# Antibody Fv variants against the molybdopterin synthase sulfur carrier subunit

The target is the molybdopterin synthase sulfur carrier subunit: MIRVLLFAHLKEQLNRSELTIEREKMTVKDLKEELEKTYLLSQAASLMIAVNEEFVTDQEVIRAGDVVALIPPVSGG

Starting Fv (numbered sequentially along each chain; H: marks heavy, L: light, and target residues take no prefix): VH: EVQLVQSGAEVKKPGSSVKVSCKASGYNFTRYELHWVRQAPGQGLEWIGYIIPLFGITKYAQKFQGRVTLTSDKSTSTAYMELSSLRSEDTAVYYCARFGITTSSFPVWGQGTTVTVSS VL: DIQMTQSPSSLSASVGDRVTITCRASEHDDVEVSWYQQKPGKVPKLLIYNTDSLQEGVPSRFSGSGSGTDFTLTISSLQPEDVATYYCQHGVYLPATFGQGTRLEIK

Folding the sequences together gives this model.
Amino acid sequence: MIRVLLFAHLKEQLNRSELTIEREKMTVKDLKEELEKTYLLSQAASLMIAVNEEFVTDQEVIRAGDVVALIPPVSGG
Amino acid sequence: EVQLVQSGAEVKKPGSSVKVSCKASGYNFTRYELHWVRQAPGQGLEWIGYIIPLFGITKYAQKFQGRVTLTSDKSTSTAYMELSSLRSEDTAVYYCARFGITTSSFPVWGQGTTVTVSS
Amino acid sequence: DIQMTQSPSSLSASVGDRVTITCRASEHDDVEVSWYQQKPGKVPKLLIYNTDSLQEGVPSRFSGSGSGTDFTLTISSLQPEDVATYYCQHGVYLPATFGQGTRLEIK
């Protein structure tokens, strides 16, 4: 299970504080594509992603047990 | 242990510039927001801006836009704050602090760098 | 930008007293607040994050509470070493901002 934490307007847009993705692994890029297609987040590609408190690039791999934070590009929180 | 160690005190004249360094250790330097905060004598804490070294992203408080530049050197795990066109009102202790994303707080602070601007 | 307003700006209390410091955010109903202690000549020290979570190593006499725009820091039984200036802070929305501080003294 991969936990995805939602902040600010994303929390309101999806009416929840987090998502659970039932996959053993995926890239950050795969996550952004799933957010865009499945959850209809039209600007998911522009999000900054943190995995276990650390910012990561699109090529990095997310694994089951990881906690992922979606960070809008305009705010630091 | 996460540590932030800053450069020493500076005495500057009005109109000049100062560059304060903040050397990080004990964590993945490029993967965290590093913020700068100052405190004038007898005053409160004032946010200046941040840098995310991994992406080269900076953000500045409006008050400092155009006078402050935040940079980093990944090879030395060191961040820099340069403040130009100094005024007496810029006399303060300048801190770097590491931001915690999920806590939206600053658990680790540098020791502070005193910058004095006087004629 | 969100402004954080603390009250009182200063107070004196006796050892053993219950002390309450408040902080109000100028806007947004869904703000989380952090609290810092700063002793003279020292760097700020994080006490409370996410409104009510105690930072590791901080005495349990410190607690935080609040919701919406109104937040409090409580010291259940004031100790001599608690003489300091206390700051609230938010960082969830827009640039992080700090309250103006509350100076606490022992009477």

All structures here, and all gains, losses and neutral effects, are estimated by computation rather than measured.

## 1. H:Y32I + H:F99L + L:Y93V

H:Y32I + H:F99L + L:Y93V is predicted to destabilize the complex severely. In the starting design, H:Y32 lies against E53 and E54 and hydrogen-bonds to E54, while L:Y93 rests on A8. H:F99 has no persistent target contact. The variant cannot be placed reliably, so the loss of aromatic surface is only a possible cause. The starting Fv remains the working design.

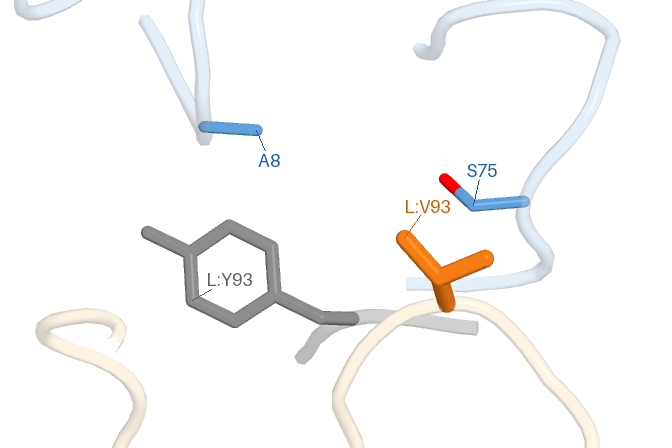
L:Y93V near target A8 and S75, with the variant overlaid on the earlier pose, the old side chain in gray, the new in orange and target residues in blue. In every panel, a dashed line is a polar contact in that particular model; a bond that most other predictions lack is treated as absent in the text.

## 2. H:Y32F + H:I57E + H:F99A + H:T102S

H:Y32F + H:I57E + H:F99A + H:T102S comes out far behind in the prediction. It removes the hydroxyl that bonds to E54, puts a charge where H:I57 meets hydrophobic M48, and trims H:T102, a hydrogen-bond partner of E53. Losing the H:F99 ring might also disturb its loop. With no trustworthy binding geometry, these explanations stay speculative.

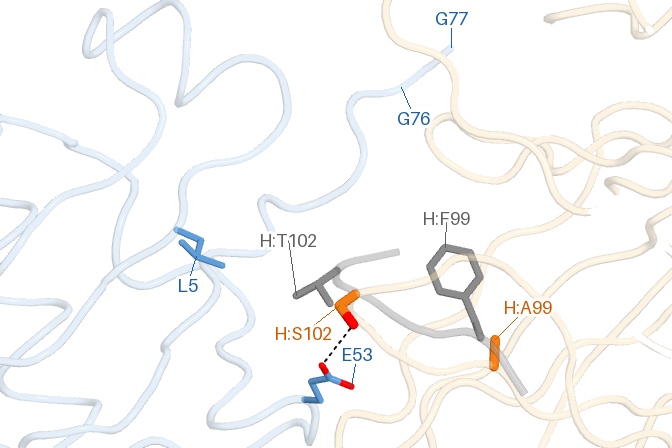
H:T102S and H:F99A, shown with target L5, E53, G76 and G77.

## 3. H:Y32R + H:I57A + H:I101V + L:P95L

The predicted effect of H:Y32R + H:I57A + H:I101V + L:P95L is positive. H:R32 exchanges the tyrosine's bond to E54 for a salt bridge with E53 and a hydrogen bond to its backbone, plausibly suiting this acidic loop. H:A57 only grazes M48, H:V101 keeps E53 and F55 but loses I71, and L:L95 finds no steady partner.

Elsewhere, H:N28 loses its hold on E54, while L:Y93 gains F7 and I71, including a bond to the F7 backbone. No single substitution can be credited, and all four enter the working design.

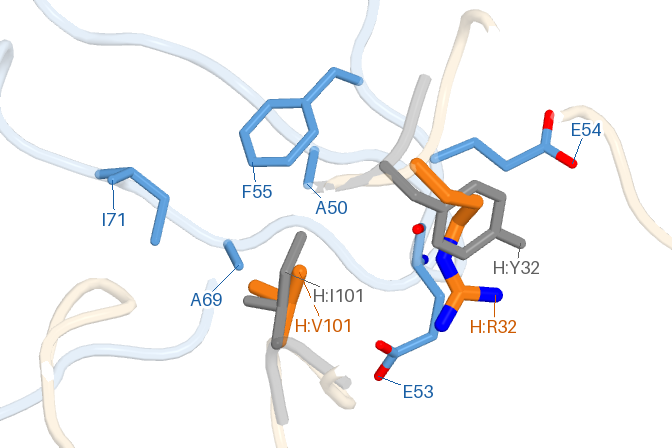
H:I101V and H:Y32R, shown with target E53, E54, F55 and I71.

## 4. H:R31Y + H:R32Y + H:F55N + H:T58H

For H:R31Y + H:R32Y + H:F55N + H:T58H, the predicted effect is strongly negative. The tyrosines cannot reproduce the salt bridges from H:R31 to E60 and H:R32 to E53. Asparagine lacks the ring that H:F55 sets against target M48 and F55, whereas H:T58 only skims the target's tail. The variant's placement is too uncertain to describe new contacts.

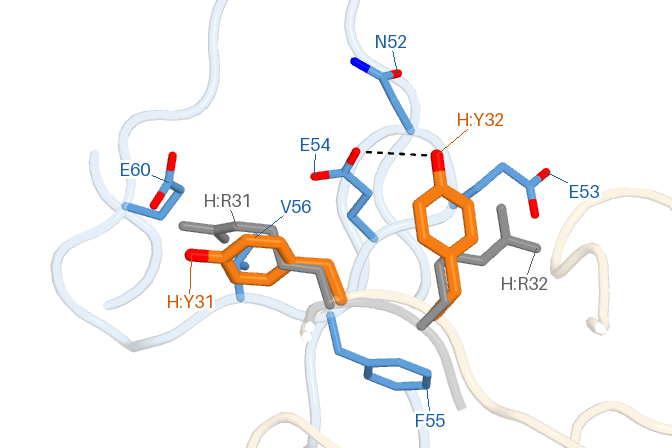
H:R31Y and H:R32Y, shown with target E53, E54, F55 and E60.

## 5. H:R32K + H:F55K + L:Y93R

H:R32K + H:F55K + L:Y93R falls far behind the working design in the prediction. H:K32 touches E54 but, despite keeping the charge, makes no bridge to E53. H:K55 leaves M48 and F55 and merely brushes T57. L:R93 still meets F7, but loses the bond to its backbone along with A8, H9, I71 and P72. Flexible, charged side chains probably cover these largely nonpolar patches poorly.

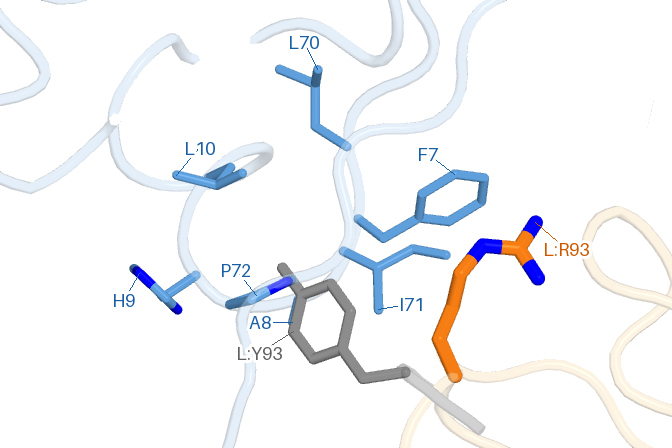
L:Y93R, shown with target F7, A8, H9, I71 and P72.

## 6. H:R32F + H:E33Y + H:L54Y + L:Y93E

H:R32F + H:E33Y + H:L54Y + L:Y93E is predicted to destabilize the complex greatly. H:F32 stays against E53 and E54 without the arginine's polar bonds, and H:Y33 preserves contact with F55. H:Y54 keeps T57 but gives up F55 and V56, while L:E93 disengages from the target. A new bridge from H:R31 to E54 apparently cannot compensate.

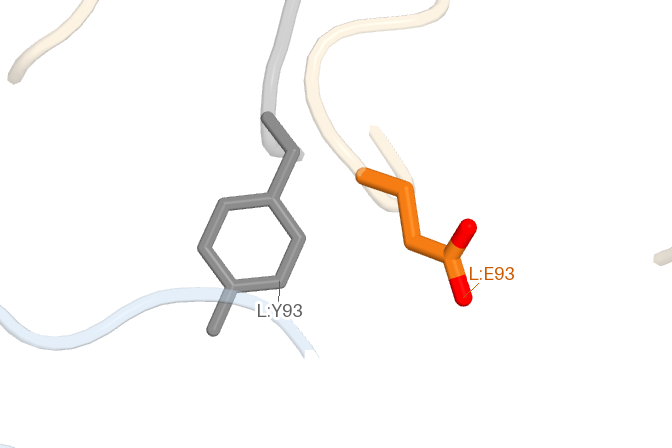
L:Y93E, with the old binder overlaid on the new pose and no target residue near enough to draw.

## 7. H:G100R + L:D30L + L:V92Y

H:G100R + L:D30L + L:V92Y is predicted to stabilize the complex. Where glycine hardly reaches E53, H:R100 forms a salt bridge. L:Y92 turns a marginal contact into packing against A8 and V74 and a hydrogen bond to H9. L:L30 trades a salt bridge with K11 for contact with E12.

L:L95 now reaches V74, and H:K59 swaps packing there for a bond to the V74 backbone. The longer side chains may together outweigh the lost bonds from the H:V101 and H:T102 backbones to E53. This variant becomes the working design.

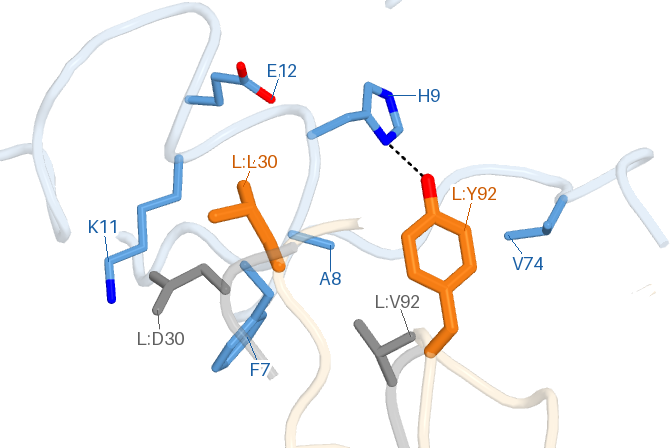
L:V92Y and L:D30L, shown with target A8, H9, K11, E12 and V74.

## 8. H:R32Y + L:Y93G + L:A96S

The predicted effect of H:R32Y + L:Y93G + L:A96S is negative. H:Y32 replaces the E53 salt bridge with a hydrogen bond to E54, and L:96 has no lasting target contact in either form. Glycine removes the L:Y93 side chain from F7, A8, H9, I71, P72 and V74, and neighboring L:Y92 loses its bond to H9. Vacating that patch seems the likeliest cost.

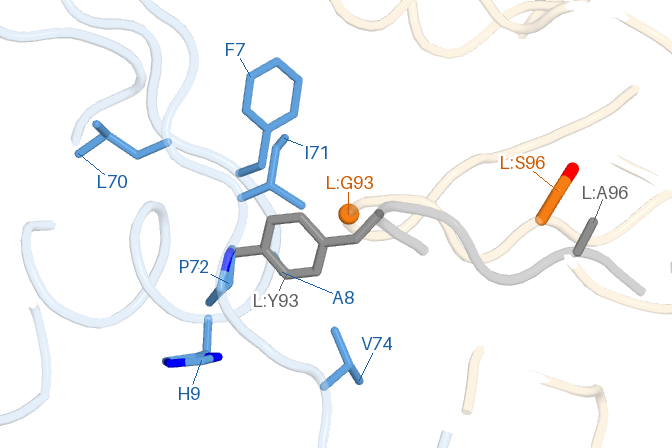
L:Y93G and L:A96S, shown with target F7, A8, H9, I71, P72 and V74.

## 9. H:R32Y + H:E33A + H:S105V

H:R32Y + H:E33A + H:S105V comes out ahead in the prediction. H:Y32 again bonds to E54, H:A33 largely withdraws from F55, and H:V105, like the serine, has no steady partner. H:R31 gains a bridge to E54 and H:V101 gains contact with F55, but the E53 bridges from H:32 and H:100 disappear.

These contacts do not clearly explain the gain, although removing a carboxylate near an acidic surface may help. The result also suggests that H:R32Y is not the main liability in variant 8. All three substitutions carry forward.

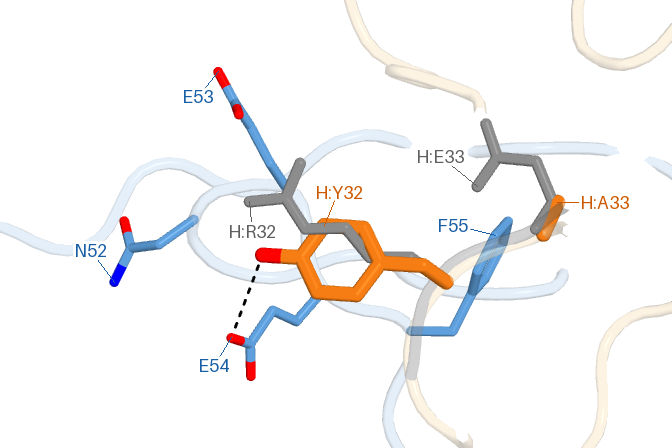
H:R32Y and H:E33A, shown with target N52, E53, E54 and F55.

## 10. H:A33V + L:Y92L + L:L95S

With H:A33V + L:Y92L + L:L95S, the predicted effect is sharply negative. H:V33 regains F55, but L:L92 keeps only A8, losing V74 and the bond to H9. L:S95 lets go of V74 and G76. A looser hold on the target's C-terminal tail may contribute, as may H:R100 parting from E53 and H:V101 from I71.

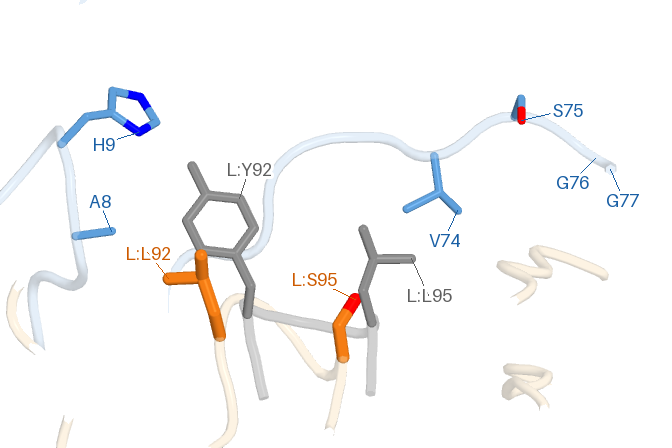
L:Y92L and L:L95S, shown with target A8, H9, V74 and G76.

## 11. H:I52Y + H:L54M + H:K59N

H:I52Y + H:L54M + H:K59N is predicted to destabilize the complex substantially. In the working design, H:I52 sits against M48 and F55, H:L54 follows F55 through T57, and H:K59 touches S75. A bulky tyrosine might crowd the hydrophobic patch, but the variant yields no dependable arrangement in which to check this.

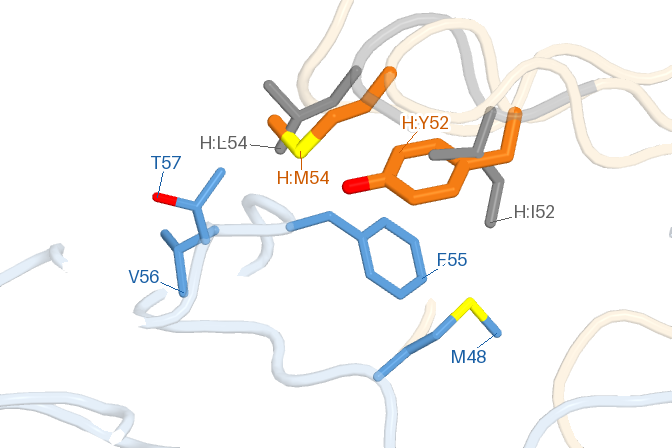
H:L54M and H:I52Y, shown with target M48, F55, V56 and T57.

## 12. H:N28W + H:R31K + L:Y92L + L:Y93L

H:N28W + H:R31K + L:Y92L + L:Y93L comes out behind in the prediction. H:W28 stays at the fringe of E54. H:K31 retains the E54 bridge and the backbone bond to F55 but loses E60. L:L92 disengages, and L:L93 holds only F7 and P72, without the tyrosine's hydrogen bonds. Hydrophobicity alone appears insufficient at these light-chain positions.

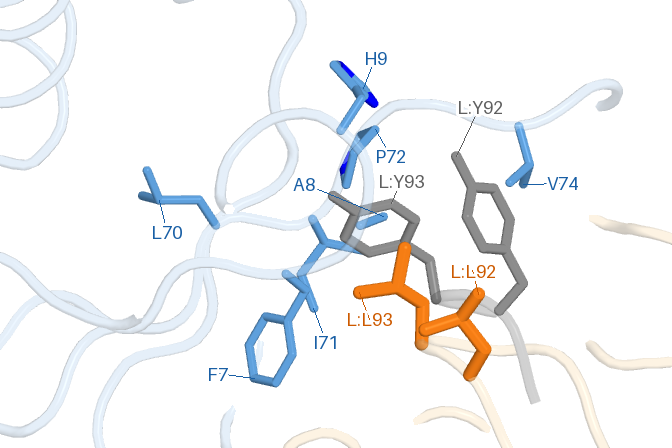
L:Y93L and L:Y92L, shown with target F7, A8, H9, P72 and V74.

## 13. H:Y32H + L:L30D + L:E32L + L:Y93D

H:Y32H + L:L30D + L:E32L + L:Y93D has a negative predicted effect. H:H32 bonds to the E53 backbone instead of to E54, L:D30 recovers the K11 bridge, and L:32 still has no regular partner. L:D93 retains only P72, while L:Y92 loses V74 and its bond to H9. The restored ion pair seems too little to offset the reduced aromatic coverage.

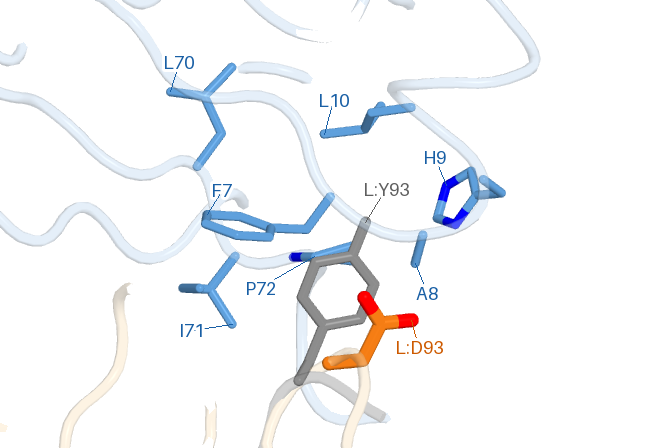
L:Y93D, shown with target F7, A8, H9, I71 and P72.

## 14. H:R31F + H:L54G + H:F55L

The prediction puts H:R31F + H:L54G + H:F55L far behind. H:F31 preserves the backbone bond to target F55 but cannot form salt bridges with E54 or E60. H:G54 gives up the leucine's packing, and H:L55 reaches M48 and F55 but no longer V56 or T57. Lost charge pairing and reduced burial probably both matter.

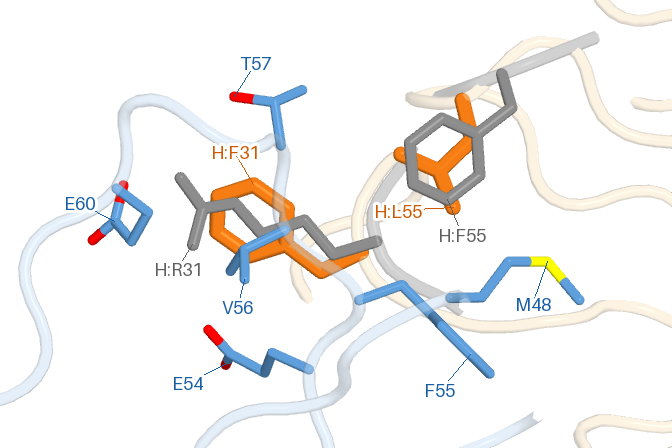
H:R31F and H:F55L, shown with target M48, E54, F55, V56, T57 and E60.

## 15. H:F55N + L:Y93K + L:L95G

H:F55N + L:Y93K + L:L95G is predicted to destabilize the complex strongly. H:N55 only grazes M48, L:K93 just skims H9 and V74, and L:G95 loses V74 and G76. L:Y92 also releases V74 and its bond to H9. Stripping nonpolar contacts from both chains at once likely accounts for the drop, and the working design stands.

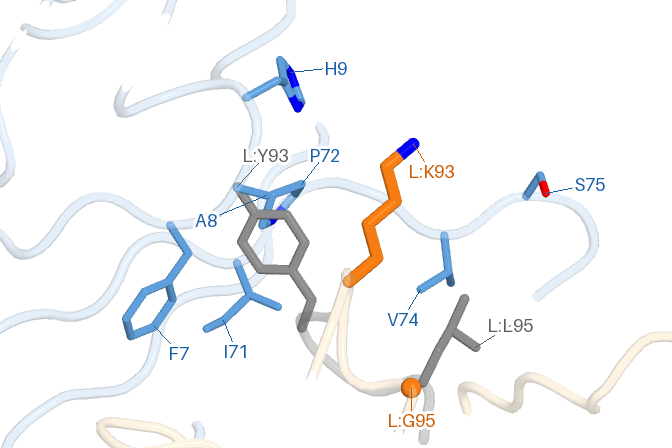
L:Y93K and L:L95G, shown with target F7, H9, I71, P72 and V74.

## Final design and target preferences

Variant 9 is the best overall, far ahead of the start in the prediction, and its interface is modelled with confidence. It carries H:E33A + H:I57A + H:G100R + H:I101V + H:S105V + L:D30L + L:V92Y + L:P95L.

Final Fv: VH: EVQLVQSGAEVKKPGSSVKVSCKASGYNFTRYALHWVRQAPGQGLEWIGYIIPLFGATKYAQKFQGRVTLTSDKSTSTAYMELSSLRSEDTAVYYCARFRVTTSVFPVWGQGTTVTVSS VL: DIQMTQSPSSLSASVGDRVTITCRASEHDLVEVSWYQQKPGKVPKLLIYNTDSLQEGVPSRFSGSGSGTDFTLTISSLQPEDVATYYCQHGYYLLATFGQGTRLEIK

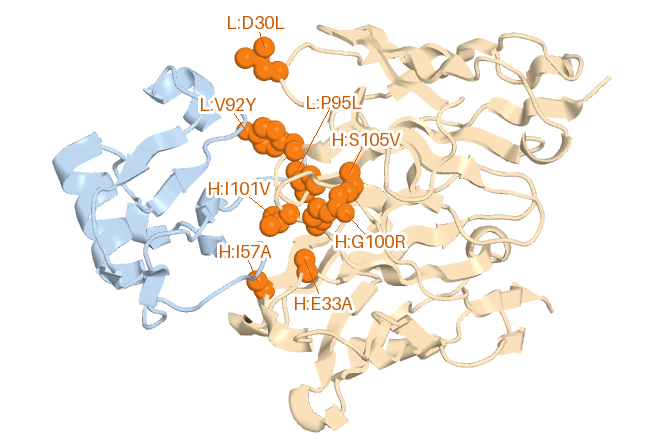
The whole final complex, with the target pale blue, the binder pale orange and side chains that differ from the start as orange spheres.

Because substitutions always come in groups, preferences at single positions are inferences. On the light chain, the predictions favor tyrosines at L:92 and L:93, whose rings cover the surface formed by F7 to H9, I71, P72 and V74, and which both hydrogen-bond to H9. Leucine at L:94 meets target F55 and I71, and leucine at L:95 extends the coverage along the tail.

On the heavy chain, they favor hydrophobic H:I52, H:L54, H:F55 and H:V101 around target F55. The neighboring acidic loop suits H:R31, which bridges E54 and E60, supported by H:Y32 at E54 and H:R100 against E53. Arginine at H:32 also appears in a favorable variant.

The predictions disfavor replacing L:Y93 with small, aliphatic or charged residues, shrinking L:Y92 or L:L95, putting polar side chains at H:55, and removing the charge at H:31. Additional salt bridges do not appear to make up for lost aromatic and hydrophobic coverage.